Researcher: A phenylalanine near the end of the target's chain sits against both helices of this 73-residue minibinder. The target is a terminase large subunit-like ATPase domain-containing protein.

Target sequence: MTSVKIPDMYEQLLDIPEKYKDDAYKYCVMVLSGTYVACEDTVNACIRHLKDIQRITSDDTFPYVYKPKRANKVIKFMEMLPDTKGKVHKLGLFQRFIVSMVRGWFNENDYLRFRKAYITMARKNGKICLNNQKWLFVIGENR

Starting binder: MSLQEQFQLAAKEANKFFNAGDDWDEKYEKKIYKKFKKLVKEAKKQDGDDDDAEVAAKKLEADDGSIVIIRKN

In silico complex, binder last:
């Protein structure tokens, strides 16, 4: 657990069950503390994630659940894939947050909550960009 | 079929695996891993690049129509 300062206005958002204090949660803490500089949309996404987790138990009309194990399955798979030099790479917290949003939230029918994902990736003049290919299978298309 | 198209097809197969919930099929996971590993080797032969993830903007649309935007500064 990090010892970063959280503004008072966000302090109550951290009151969530321990099972949900995964790497996506850690990213939210780094953003809301100001340790990571993030645009307003990303700050709002972090706030939403934490508020939604609280609603899982506090609002019986809330039809979504967060399943960090499902997101971790995707993260571990991405981290097993070698690059062209045979090296494997650990995802950073921002990347883990993105995967967690795309692959960790489900509706009451066990389908993904966020079914459409639109991404922007750089392309290099006809060359294959392996990191872009990894992200295409995770977040480029909702299936 | 181009190498990029082969990556896209492998991604479609991988999504079926990730959507299976807690019913993890280790044999299927190994098949997908081997397919991606083969494509990585082919990309190396074609002077493939190992850029950092260049995911700059995400727009996520939920099943209720709501939208979440995630961007890196």
């Amino acid at each position: 657990m990090t010892s970063v300062k959280i503004p008072d206005m966000y302090e109550q958002l951290l009151d969530i069950p321990e099972k949900y204090k995964d790497d996506a949660y850690k990213y939210c803490v780094m953003v809301l503390s100001g340790t990571y500089v993030a645009c307003e949309d990303t700050v709002n996404a972090c706030i939403r994630h934490l508020k939604d987790i609280q609603r899982i138990t506090s609002d019986d009309t809330f039809p979504y659940v967060y399943k960090p194990k499902r997101a971790n399955k995707v993260i571990k798979f991405m981290e097993m894939l070698p690059d062209t030099k045979g090296k494997v790479h650990k995802l950073g917290l921002f990347q883990r947050f993105i995967v967690s949003m795309v692959r960790g939230w489900f509706n009451e029918n066990d389908y993904l909550r966020f079914r459409k994902a639109y991404i922007t990736m750089a392309r290099k003049n006809g060359k294959i960009c392996l990191n872009n290919q990894k992200w295409l299978f995770v977040i480029g298309e909702n299936r | 079929m181009s190498l990029q198209e082969q990556f896209q097809l492998a991604a479609k197969e991988a999504n079926k695996f990730f959507n299976a919930g807690d019913d993890w099929d280790e044999k299927y996971e190994k098949k997908i891993y081997k397919k991606f590993k083969k494509l990585v080797k082919e990309a190396k032969k074609q002077d493939g690049d190992d850029d950092d993830a260049e995911v700059a903007a995400k727009k996520l649309e939920a099943d209720d129509g709501s939208i979440v935007i995630i961007r890196k500064n």

Modeller: That is target Phe137. Elsewhere, a binder strand pairs with a target strand. Every structure and effect here is a computational prediction, judged at the interface rather than measured.

Researcher: What does the binder swap F36W do? Phe36, on the second helix, rests against target Phe77, Leu81 and Phe137.

Modeller: Predicted affinity increases greatly, and this variant becomes the parent sequence. On the target, Trp36 leaves Phe77, adds Pro82, Gln133 and Lys134, and hydrogen-bonds to the Pro82 backbone. The larger ring probably fills the space better, while supplying an NH that phenylalanine lacks.

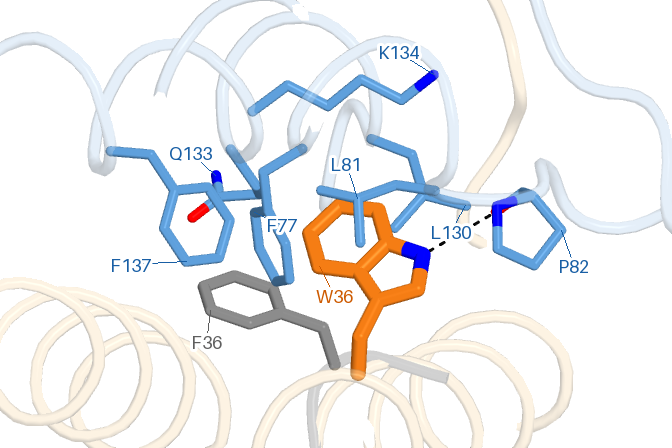
F36W, with the old side chain gray, the new one orange and target residues blue, including Leu81, Pro82 and Phe137. Only one of the repeated predictions is pictured each time, with dashes for its possible hydrogen bonds; a bond that most other predictions lack is treated as absent in the text.

Researcher: And K58V, on the first strand, where lysine lies against target Ile98 and Ile119?

Modeller: Predicted affinity increases, so Val58 joins the parent sequence. It touches the same isoleucines, and a strand-favoring, nonpolar residue likely suits them better than a charged one.

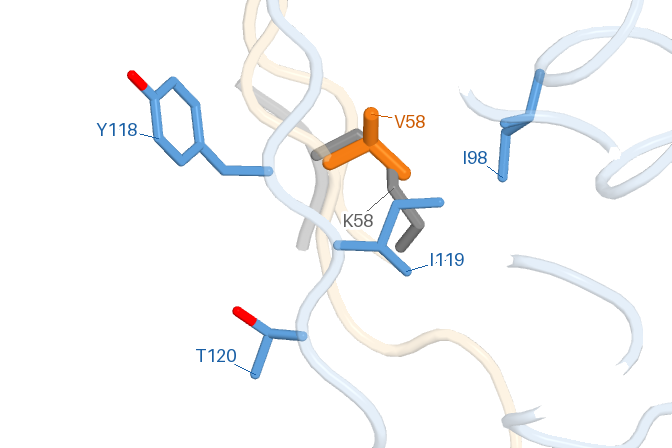
K58V beside target Ile98 and Ile119.

Researcher: Next door, Ala57 pairs its backbone with target Thr120. What about A57V?

Modeller: Predicted affinity is essentially unchanged, and alanine stays. Valine keeps the pairing, which presumably depends little on the side chain.

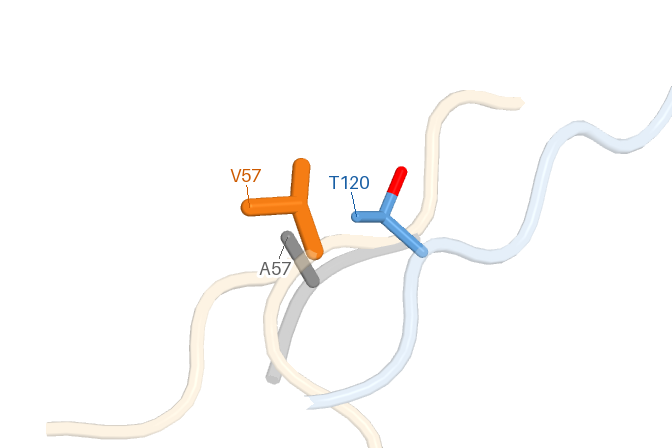
A57V beside target Thr120.

Researcher: What if D52R comes with V58E? Loop residue Asp52 grazes target Arg123, while Val58 covers the two isoleucines.

Modeller: Predicted affinity decreases sharply, and neither is kept. Arg52 only brushes target His89 and Asn131. Glu58 puts a charge against the isoleucines, the likelier cause, though the swaps are not separated.

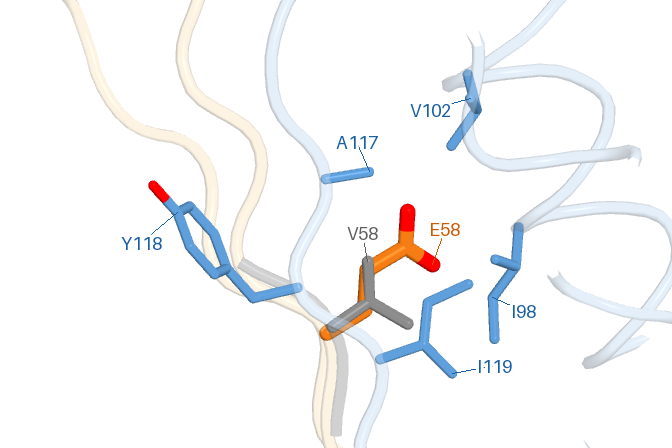
V58E among target Ile98, Val102 and Ile119.

Researcher: How about K59Q with V68T? Lys59 pairs with and leans on target Tyr118; Val68, on the second strand, touches target Ala45, Arg48 and Phe114.

Modeller: The pair leaves predicted affinity about level, so the parent sequence stands. Gln59 retains lysine's contacts. Thr68 loses target Phe114 but hydrogen-bonds to Arg48, possibly an even trade.

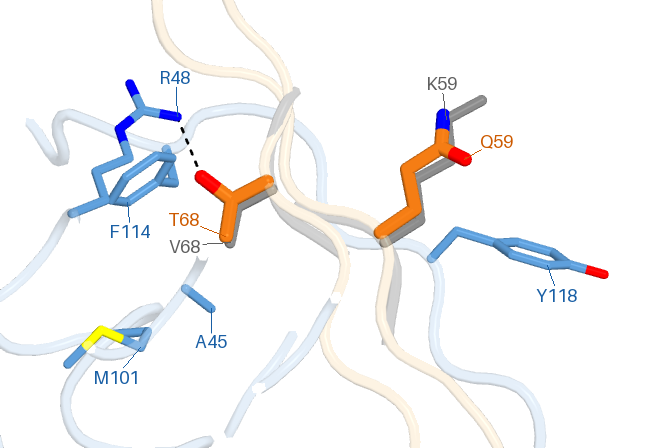
V68T and K59Q with target Ala45, Arg48, Phe114 and Tyr118.

Researcher: Take A14M with D63Y. Ala14, on the first helix, touches target Phe137, and loop residue Asp63 hydrogen-bonds to target Tyr64 and Asn107.

Modeller: Predicted affinity decreases, and both are dropped. Met14 adds target Phe77, while Tyr63 exchanges those hydrogen bonds for one to the target's Arg143 backbone. Losing aspartate's bonds may be costly, but methionine could also crowd its neighbors.

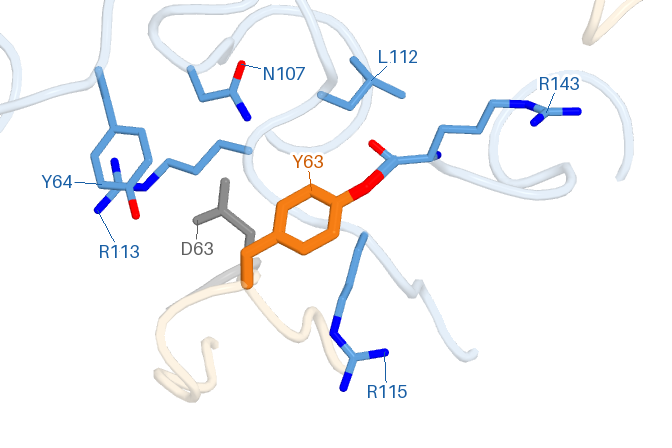
D63Y near target Tyr64, Asn107 and Arg143.

Researcher: Ile32, on the second helix, contacts target Phe77 and Phe137. What follows from I32Y?

Modeller: A decrease in predicted affinity, so isoleucine remains. Tyr32 retains only Phe77, and binder Trp24 loses target Lys76 and Met80. The bulkier, more polar ring may unsettle this patch.

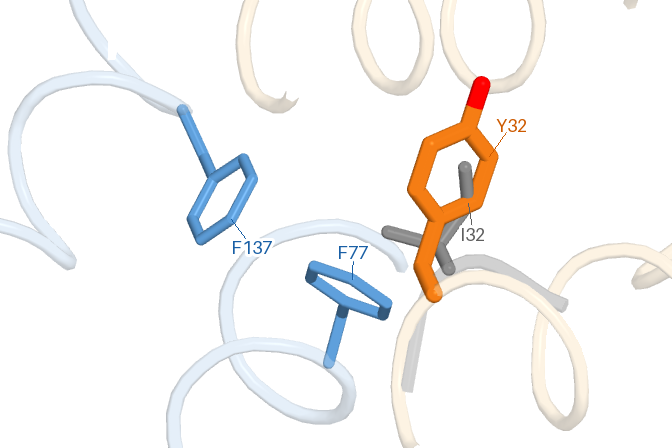
I32Y with target Phe77 and Phe137.

Researcher: And K12N? That first-helix lysine hardly reaches target Glu141.

Modeller: Predicted affinity decreases, and lysine stays. Asn12 is similarly peripheral, so its contacts don't explain the result. Some binder contacts with target Lys73 and Lys76 disappear, perhaps because asparagine supports a helix poorly.

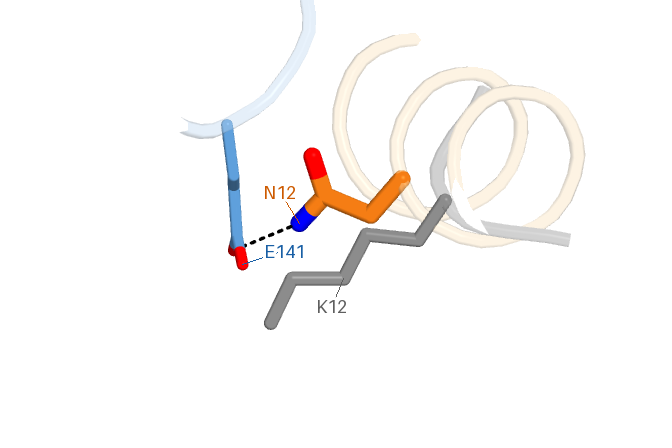
K12N near target Glu141.

Researcher: What about A53D with V58I? Loop residue Ala53 skims target Met121, Ala122, Arg123 and Asn132; Val58 sits on target Ile98 and Ile119.

Modeller: Predicted affinity holds steady, and neither carries forward. Asp53 touches target Cys129 and hydrogen-bonds to Asn132, while Ile58 adds target Ala117. Position 58 seems to accept either branched, nonpolar residue.

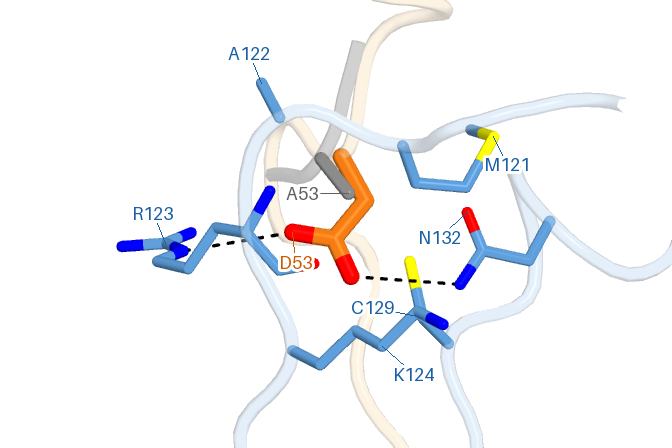
A53D with target Arg123, Cys129 and Asn132.

Researcher: Arg71, on the second strand, forms a salt bridge with target Asp41. How does R71Q fare?

Modeller: There is little change in predicted affinity, and arginine is retained. Gln71 hydrogen-bonds to the same aspartate, suggesting that a neutral polar partner suffices.

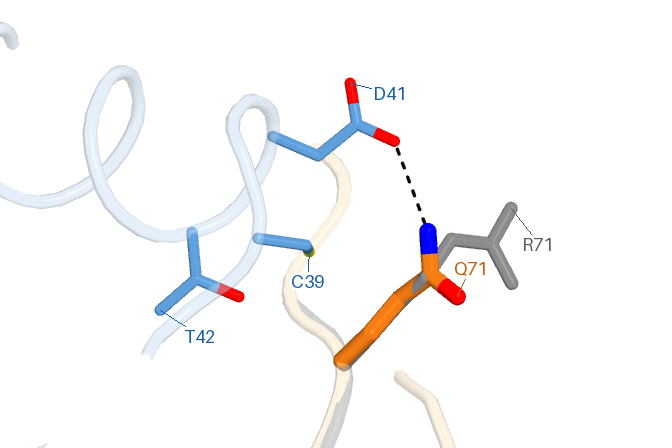
R71Q beside target Cys39, Asp41 and Thr42.

Researcher: And D51H with K59L? The loop backbone at Asp51 hydrogen-bonds to target Asn131, and Lys59 lies along target Tyr118.

Modeller: Predicted affinity stays much the same, leaving the parent sequence in place. His51 loses that bond and just grazes target Cys129. Leu59 preserves both pairing and packing, so lysine's charge appears dispensable.

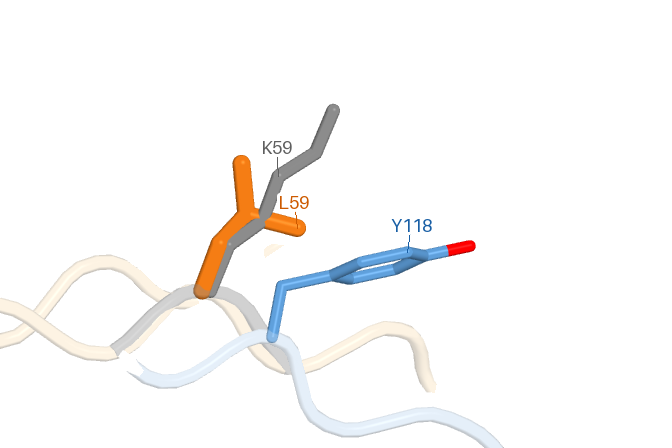
K59L against target Tyr118.

Researcher: Ala11, on the first helix, touches target Leu136 and Phe137. What does A11M do?

Modeller: It decreases predicted affinity and is set aside. Met11 keeps Phe137 but loses Leu136, suggesting too little room for a long side chain.

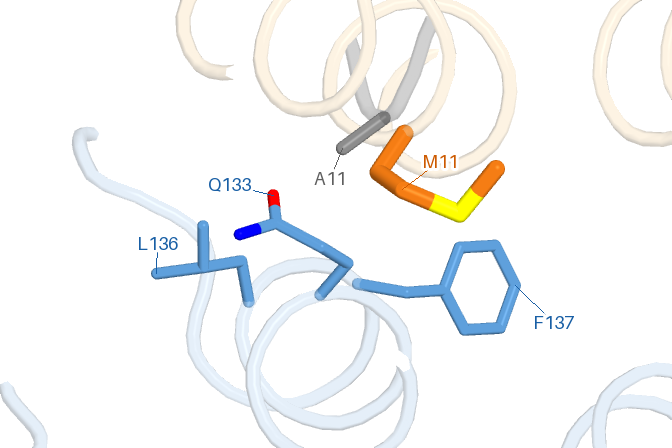
A11M with target Gln133, Leu136 and Phe137.

Researcher: Consider A10F with D47F, one on each helix. Ala10 scarcely meets target Phe137, and Asp47 has no consistent target partner in the parent sequence.

Modeller: Predicted affinity increases, and both enter the parent sequence. Phe10 settles against target Phe77 and Phe137, and Phe47 against target Ile128, although binder Ile32 and Trp36 lose Phe137. Covering more nonpolar surface probably helps, but neither swap can be credited alone.

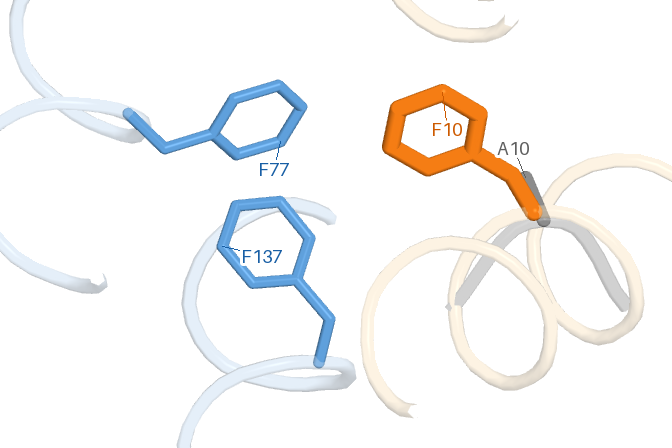
A10F with target Phe77 and Phe137.

Researcher: What about D50N? This loop aspartate touches target Cys129 and Leu130, with hydrogen bonds to Thr84 and Leu130.

Modeller: Predicted affinity barely moves, so aspartate stays. Asn50 bonds more extensively to target Thr84 while giving up Cys129 and the Leu130 bond, changes that may cancel.

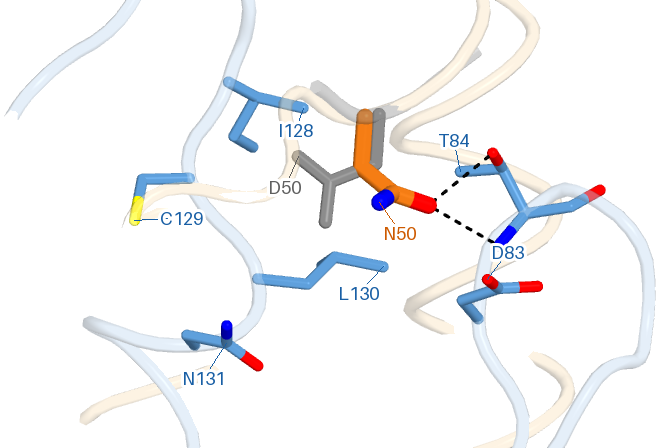
D50N among target Thr84, Cys129 and Leu130.

Researcher: And E61Q? Glu61, on the first strand, pairs with the backbone of target Arg115 and Lys116.

Modeller: This variant has similar predicted affinity and is not adopted. Gln61 makes the same contacts, so the backbone likely matters more than the charge.

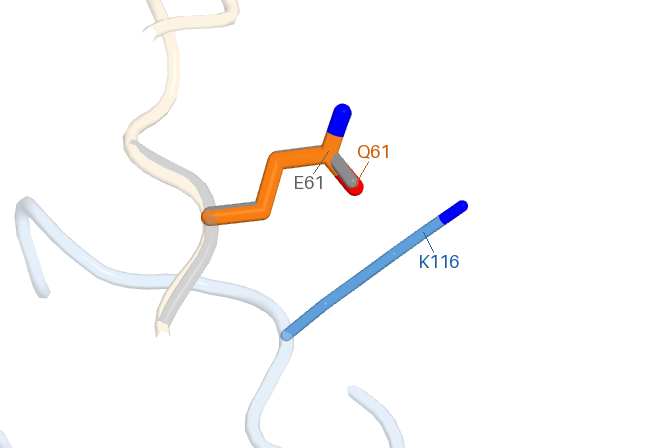
E61Q beside target Lys116.

Researcher: Gln4, on the first helix, hydrogen-bonds to target Gln133. What happens with Q4A?

Modeller: Predicted affinity is about the same, and glutamine remains. Ala4 has no lasting target contact, suggesting that this bond at the edge contributes little.

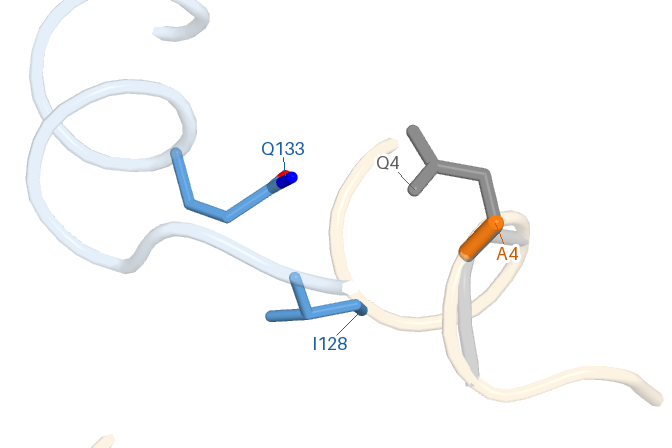
Q4A near target Ile128 and Gln133.

Researcher: Which variant is best overall?

Modeller: The one carrying F36W, K58V, A10F and D47F. Its predicted affinity is far above the start's, and its interface is modelled with confidence.

Final binder: MSLQEQFQLFAKEANKFFNAGDDWDEKYEKKIYKKWKKLVKEAKKQFGDDDDAEVAAVKLEADDGSIVIIRKN

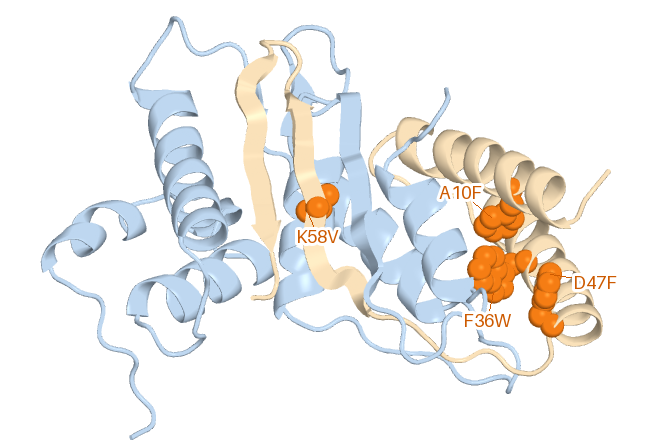
The final complex, with the target pale blue, the binder pale orange and side chains that differ from the start as orange spheres.

Researcher: What does this target want from a binder?

Modeller: The predictions favor nonpolar packing sized to each site. Binder position 36 prefers tryptophan, which both packs and bonds to the target's Pro82 backbone. Phenylalanines at binder positions 10 and 47 are favored together, covering target Phe77, Phe137 and Ile128. Nearby, the binder does better with small Ala11 than methionine, and with Ile32 than tyrosine.

Along the binder's first strand, the predictions favor intact backbone pairing and valine, or probably isoleucine, at 58, while charge looks optional at 59 and 61, as it does at 71 on the second strand. They argue against a charge at 58, asparagine at 12 and, with less certainty about which matters, bulky replacements for Ala14 and the hydrogen-bonding Asp63.